# Mutating a nanobody against Protodermal factor 1

The target is Protodermal factor 1 from Mesangiospermae: MGSVGLVGTLGGAFGVASVPGFGANISLQQALSNTRTDGLGELYREGTASLLNSMVNKRFPFTTKQVRDRFAAALSSNKAAAAQAHLFKLANEGKLKPRA

The starting nanobody, numbered sequentially along its chain like the target: EVQLLESGGGLVQAGDSLRLSCAASGRTSSTNSMGWFRQAPGKEREFVAAIFLRVVISYYADSVKGRFTISRDNAKNTVYLQMNSLKPEDTAIYYCAAIRLKNFDFSNLLEKVLYWGQGTQVTVSS

The two are predicted to dock like this:
Amino acid sequence: MGSVGLVGTLGGAFGVASVPGFGANISLQQALSNTRTDGLGELYREGTASLLNSMVNKRFPFTTKQVRDRFAAALSSNKAAAAQAHLFKLANEGKLKPRA
Amino acid sequence: EVQLLESGGGLVQAGDSLRLSCAASGRTSSTNSMGWFRQAPGKEREFVAAIFLRVVISYYADSVKGRFTISRDNAKNTVYLQMNSLKPEDTAIYYCAAIRLKNFDFSNLLEKVLYWGQGTQVTVSS
């Protein structure tokens, strides 16, 4: 019984040319498992999880477009990244109101 | 309702490449991925590769990773499977599938298929 794995890059999935602090083609798996403790690292982990959740869960608090837009806007600073990562984390943990 | 039409199958030699196409018509909000399964004689139908319809993210069975590449043409509602370095064990009927994932548990993917194509034969001789 073979396994199945996701293939994609952080930049490709979010539609951005590059992401601060990683190489140009960081994989989604590397983004999810990164061990950085700063705002950008948290954004990459939680944002990737939120993108994936929004793709399969129609009631996820953010649409796929909203996740992509919010991720891109939050790349502006470590502080902005930390704030957005916190919101994504709450959504990922089921602590935000699901969409109708 | 979705109708899926495969093309591109044929007879090739080991080491050759083939490109399969699957054109989708109709619409459903339930489908979030499109991809391919295959069934060799006497074996169960098994997952090969799929791609999400709204985001450039794909997923592959380990057996084809690195040799097969799935892609899509957004304008034509078409998914392609580029099969490189073909082996005799890749011989099978290849079926296009419209898939609804509800999470990232990839067990029992057959049960998550909403619509199947009619299949196209790929035969790889040694």

All structures and binding outcomes here are computed predictions rather than measurements.

## Trial 1: K102R

Does K102R, in the binder's CDR3, give the target a stronger partner than the template (the best design so far, here the starting nanobody)?

Result: No, it is predicted to be a much weaker one. Lysine and arginine both only graze target V56, and elsewhere binder V55 picks up a contact with target L51. The positive charge is preserved, and the contacts don't explain so large a drop.

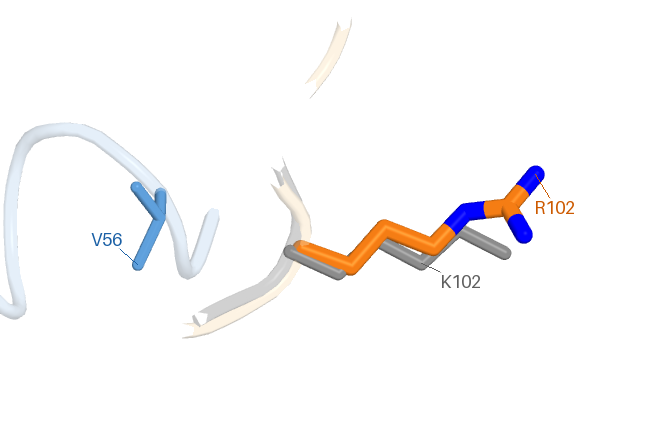
K102R beside target V56, with the old side chain in gray, the new one in orange and the target in blue. The close-ups each come from a single predicted structure, whose polar contacts are dashed; the text follows the consensus of the predictions, so the two can differ.

## Trial 2: K102Y

Is there any binding penalty from K102Y?

Result: Yes, a heavy predicted penalty. Lysine brushes target V56, whereas the tyrosine variant cannot be placed on the target with confidence. Since both a charged and an aromatic substitute fare badly, lysine's slim, flexible chain may matter more than its light contact suggests.

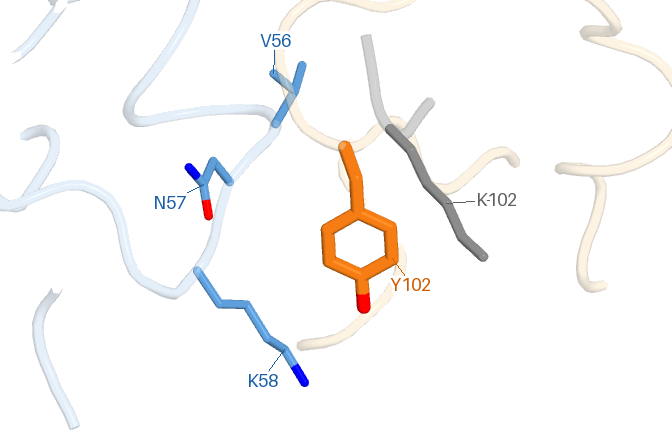
K102Y with target V56, N57 and K58.

## Trial 3: L101F

How does L101F, next door in CDR3, change the binder's engagement with the target?

Result: It sharply weakens modelled engagement. Leucine hardly reaches target V56, while phenylalanine rests against it. The extra contact looks attractive but brings no reward, perhaps because the loop accommodates a rigid ring poorly here.

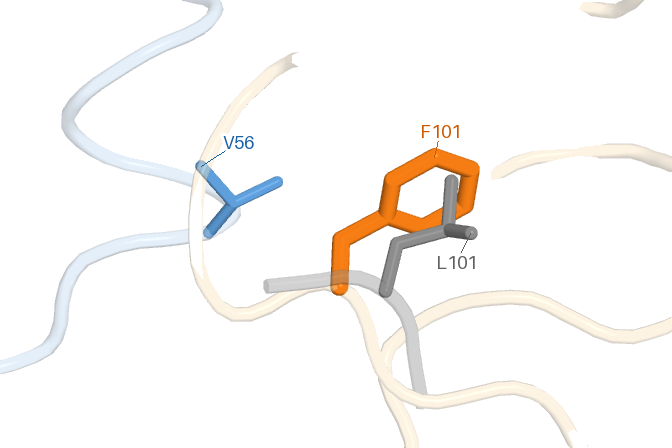
L101F and target V56.

## Trial 4: F106H

Is F106H, further along CDR3, harmful or helpful?

Result: Very harmful, the prediction says. Phenylalanine lies against V4 and L6 on a target strand, and histidine keeps only V4. A smaller, more polar ring is probably a poor match for these greasy side chains.

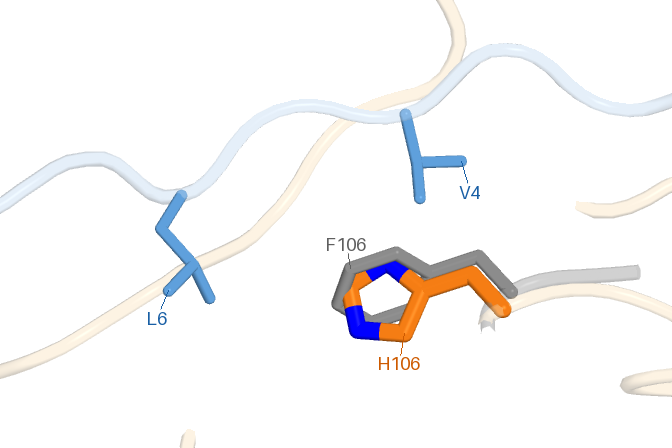
F106H with target V4 and L6.

## Trial 5: Y59E

With Y59E in CDR2, would you call the nanobody a stronger or weaker binder?

Result: Far weaker, as computed. Tyrosine also covers target V4 and L6, and with glutamate no reliable binding arrangement emerges. The likely trouble is losing a broad ring from that hydrophobic surface, and a charge is costly to bury in its place.

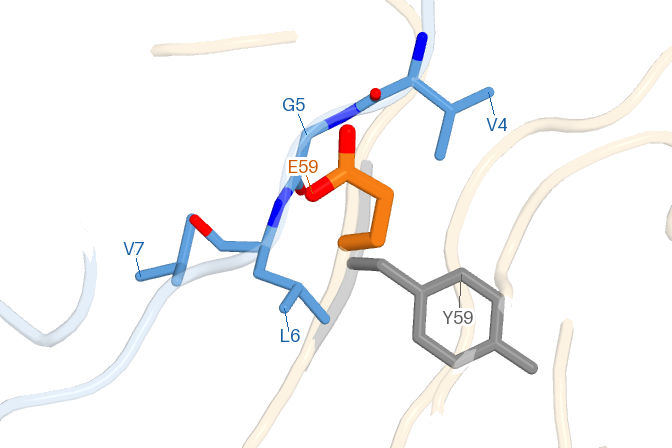
Y59E laid onto the earlier design's pose, with target V4, G5, L6 and V7.

## Trial 6: N32S

Could you check whether N32S, in CDR1, makes a stronger partner than the template?

Result: It makes a much weaker one in the model. Asparagine sits at the fringe of target M55 and V56, and the serine variant's position on the target is uncertain. Serine is also polar, but it may lack the reach of asparagine's amide.

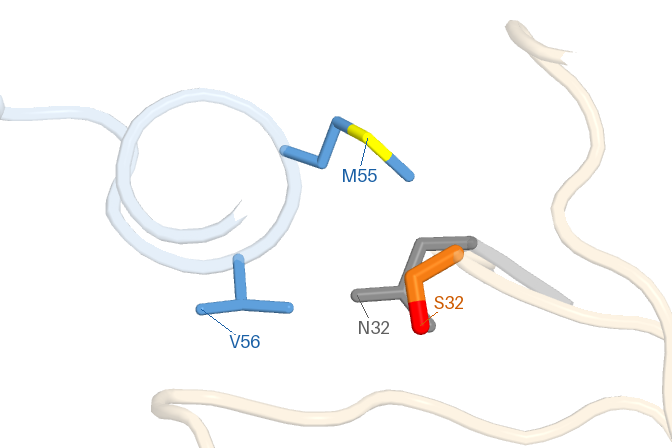
N32S near target M55 and V56.

## Trial 7: L101H

Does L101H carry any binding penalty?

Result: Yes, a penalty is predicted, though milder than with phenylalanine. Histidine also turns leucine's glancing touch on target V56 into closer packing. Both rings add contact and still lose, which suggests that this CDR3 position prefers leucine's shape.

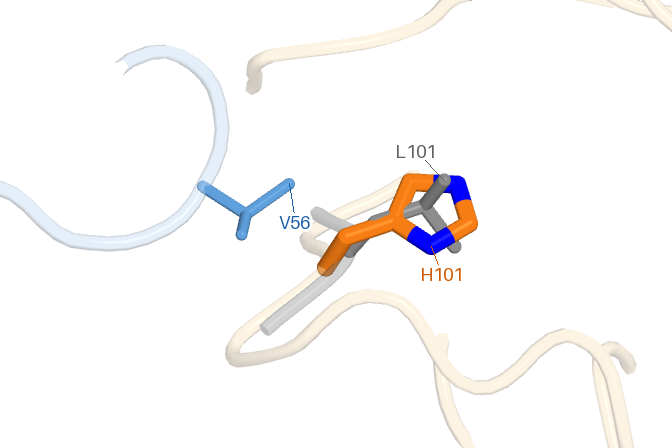
L101H and target V56.

## Trial 8: V56E

How would V56E, in the binder's CDR2, change engagement with the target?

Result: It strengthens predicted engagement. The binder's valine skims target G8 and G12, and glutamate extends that light touch to V7 and A13. No salt bridge appears, so the reason is uncertain, but a long, negatively charged side chain may suit this lightly buried spot. V56E joins the template.

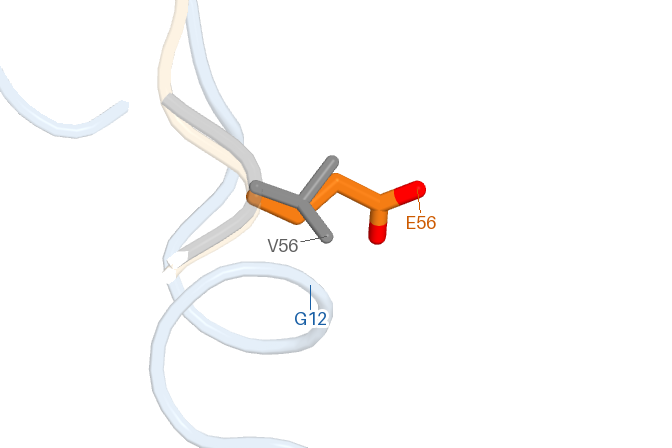
Binder mutation V56E beside target G12.

## Trial 9: E56R

Does E56R, at the same position, harm or help?

Result: It does serious harm, according to the model. Glutamate brushes target V7, G8, G12 and A13, while arginine brushes only G8. Elsewhere, binder V55 loses target A13 and binder F104 loses target L6. Length alone is apparently not enough, and arginine's positive charge or bulkier tip may unsettle the surrounding fit. The template keeps E56.

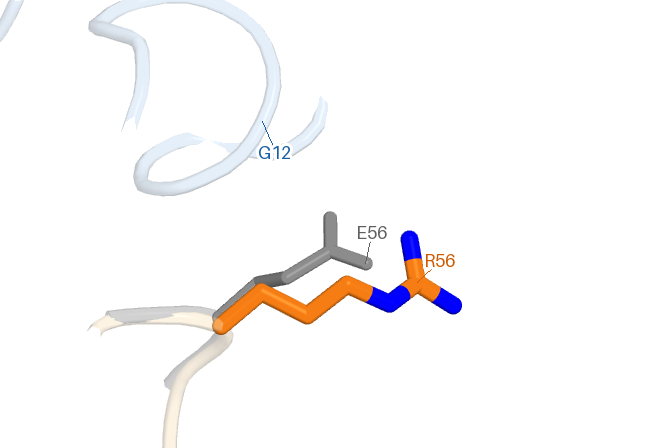
E56R beside target G12.

## Trial 10: K112S

If K112S is made in CDR3, is the outcome a stronger or weaker binder?

Result: Stronger, by prediction. Neither lysine nor serine makes lasting contact with the target, so the interface offers no direct explanation. Removing a positive charge or changing how the loop settles could be responsible. K112S joins V56E in the template.

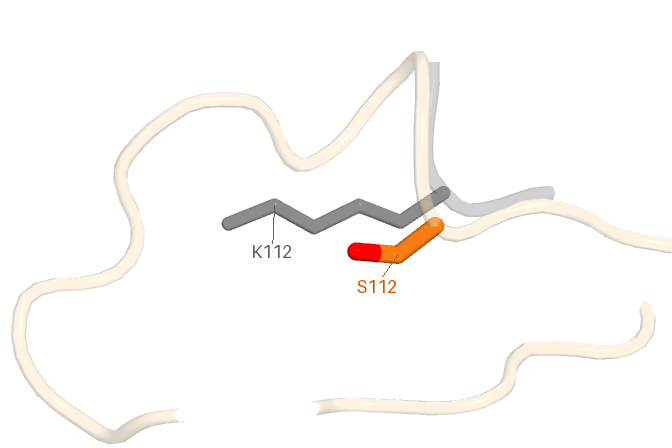
K112S, with no target residue close enough to be drawn.

## Trial 11: F52H

Would F52H, in CDR2, give the target a stronger partner than the template?

Result: No, a far weaker one is expected. Phenylalanine presses against M55 on a target helix, and the histidine variant yields no dependable pose. Methionine pairs well with nonpolar aromatic faces, and histidine is probably too small and polar to stand in.

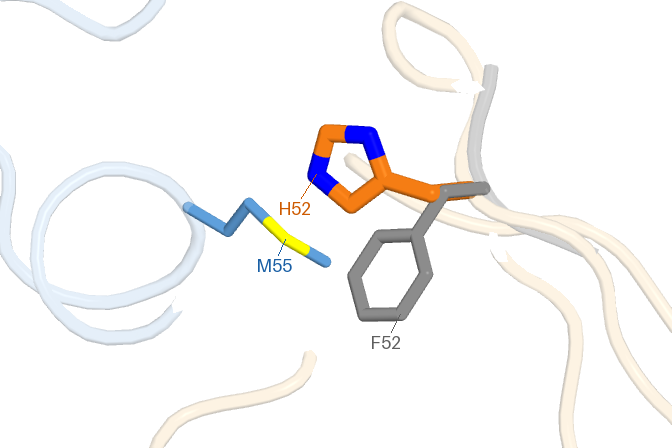
F52H and target M55.

## Trial 12: F106L

Any binding penalty from F106L?

Result: Yes, the computed penalty is large. Of phenylalanine's partners, target V4 and L6, leucine holds on to V4 alone. Binder L109 newly meets V4, but that does not rescue the design. Hydrophobicity seems insufficient at this CDR3 position, and a broad, flat ring may be what counts.

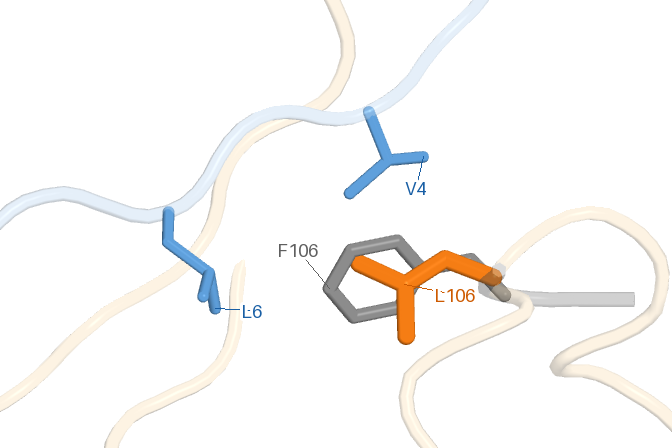
F106L with target V4 and L6.

## Trial 13: S58A

What does S58A, in CDR2, do to engagement with the target?

Result: It leaves predicted engagement essentially unchanged. Serine and alanine make the same backbone-to-backbone hydrogen bond with target V7. That bond does not use the side chain, which is probably why the hydroxyl is dispensable. The template retains serine.

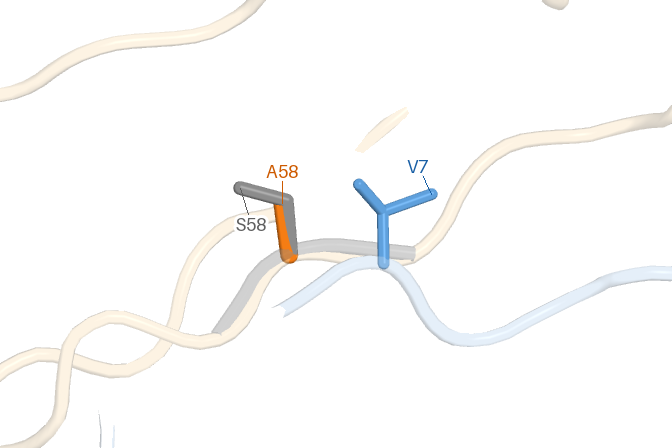
S58A and target V7.

## Trial 14: Y59G

Is Y59G harmful or helpful?

Result: Severely harmful, going by the prediction. Glycine removes the ring that covers target V4 and L6, and the complex can no longer be modelled with confidence. With glutamate faring badly too, the missing tyrosine is the likely common cause. Glycine may also loosen the backbone next to binder S58.

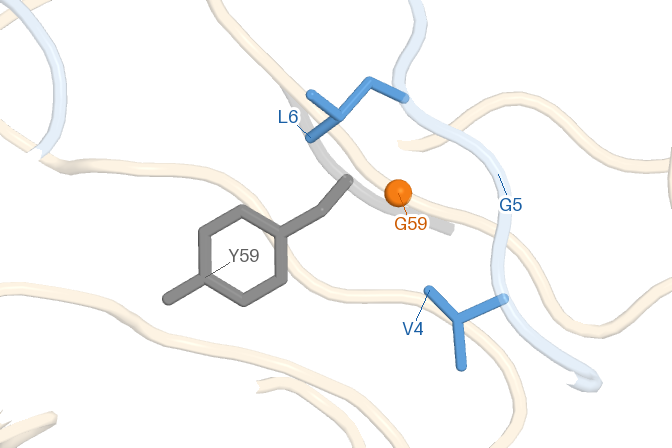
Y59G with target V4, G5 and L6.

## Trial 15: F52I

Would you call the F52I variant a stronger or weaker binder?

Result: Much weaker in the model. Phenylalanine's contact with target M55 gives way to an uncertain pose. Isoleucine is thoroughly hydrophobic, so polarity cannot be the whole story at this position. A branched chain probably cannot reproduce the ring's fit.

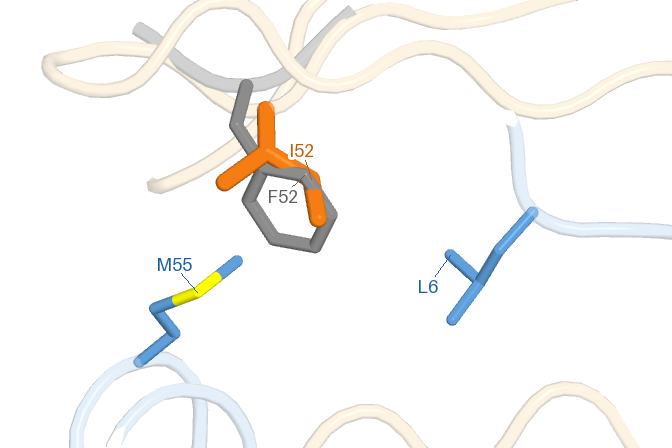
F52I laid onto the earlier design's pose, with target L6 and M55.

## Trial 16: V55W

Does V55W, in the binder's CDR2, offer the target a stronger partner?

Result: No, the predicted partner is far weaker. The binder's valine nestles against target A13 and M55, whereas tryptophan keeps M55 and trades A13 for T64. Binder F52 gains a contact with target V56, but binder N32 loses its hydrogen bond to the backbone of target M55. The large ring seems to shift a fit that works well with a compact side chain.

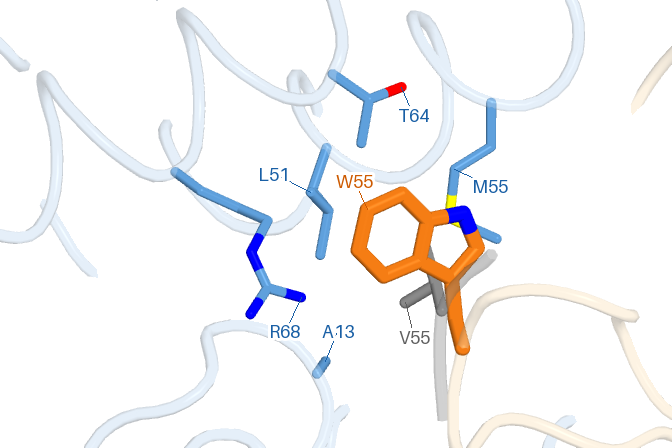
V55W among target A13, L51, M55, T64 and R68.

## Trial 17: S58K

Does binding pay a penalty for S58K?

Result: None is predicted, and no bonus either. Lysine preserves serine's main-chain hydrogen bond with target V7. Tolerance of both tiny alanine and long, charged lysine suggests that this position contributes mainly through its backbone. Serine stays in the template.

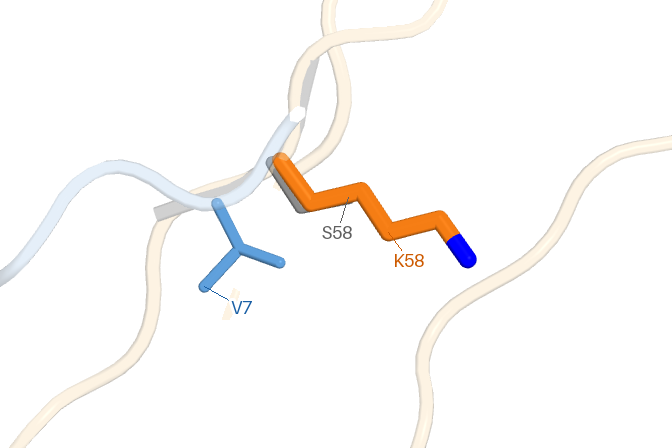
Binder mutation S58K and target V7.

## Trial 18: F52Y

How does F52Y alter the binder's engagement with the target?

Result: It greatly weakens computed engagement. Tyrosine lies against target M55 just as phenylalanine does, but binder V55 loses touch with target A13. The added hydroxyl may crowd the site or be awkward to bury. Together with histidine and isoleucine, this points to a narrow preference for phenylalanine.

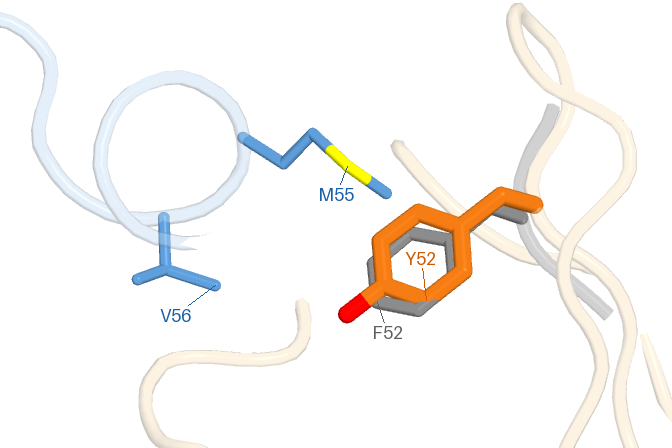
F52Y with target M55 and V56.

## Trial 19: F106Y

Is F106Y a harmful or a helpful mutation?

Result: Neither, as far as the model can tell. Tyrosine keeps phenylalanine's contact with target V4 and gives up L6. Histidine and leucine do the same and fare far worse, so losing L6 cannot by itself explain their outcomes. A six-membered aromatic ring seems to be the shared feature of the residues that work. The template keeps F106.

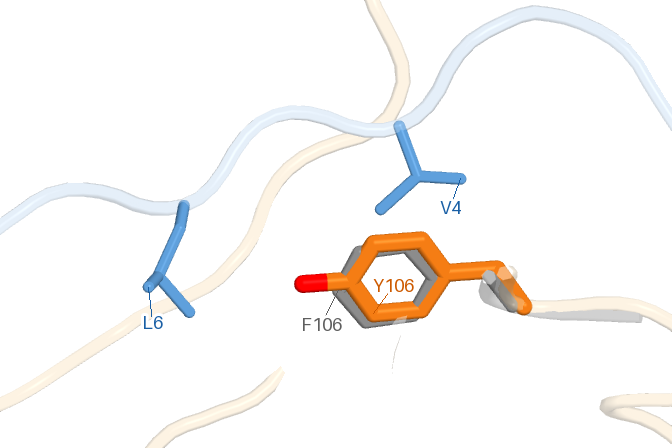
F106Y with target V4 and L6.

## The final design

The best design overall carries V56E and K112S. It is predicted to bind far better than the starting nanobody, and its interface is modelled with confidence.

Its sequence is: EVQLLESGGGLVQAGDSLRLSCAASGRTSSTNSMGWFRQAPGKEREFVAAIFLRVEISYYADSVKGRFTISRDNAKNTVYLQMNSLKPEDTAIYYCAAIRLKNFDFSNLLESVLYWGQGTQVTVSS

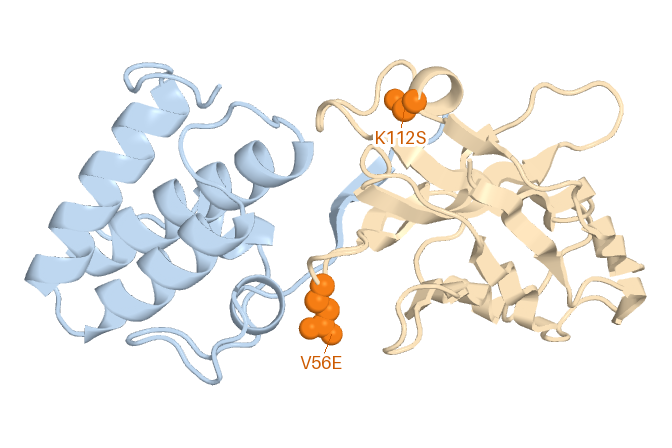
The whole final complex, with the target in pale blue, the binder in pale orange and the side chains that differ from the start as orange spheres.

## What this target wants from a binder

The predictions favor a binder that pairs with the target's strand and covers its hydrophobic side chains. Binder S58, Y60 and D62 make backbone hydrogen bonds with target V7, G5 and S3, respectively, and the side chain at 58 appears flexible in what it accepts. Binder Y59 and F106 cover target V4 and L6, helped by F47 on V4. The model favors keeping tyrosine at 59 and either phenylalanine or tyrosine at 106.

On the target's helices, M55 is the hub. Binder F52, V55 and I57 gather around it while N32 hydrogen-bonds to its backbone. The predictions favor phenylalanine at 52, compact valine at 55 and asparagine at 32. Binder I57 also reaches target A13 and L28, and binder F104 bridges target L6, L52 and V56. Both look well served by hydrophobic side chains, though neither is varied here.

Toward the edges, the model prefers glutamate at binder position 56, resting on target G12, and serine at 112, away from the interface. It also favors keeping L101, against target V56, and K102. Binder R100 sits near the like-charged target K58, a possible repulsion that remains untested.

The predictions argue against stripping the rings from binder positions 52, 59 and 106, introducing rings at 55, 101 or 102, and placing arginine at 56 or 102. An added contact is no guarantee of better predicted binding, and even a change as small as F52Y can be costly.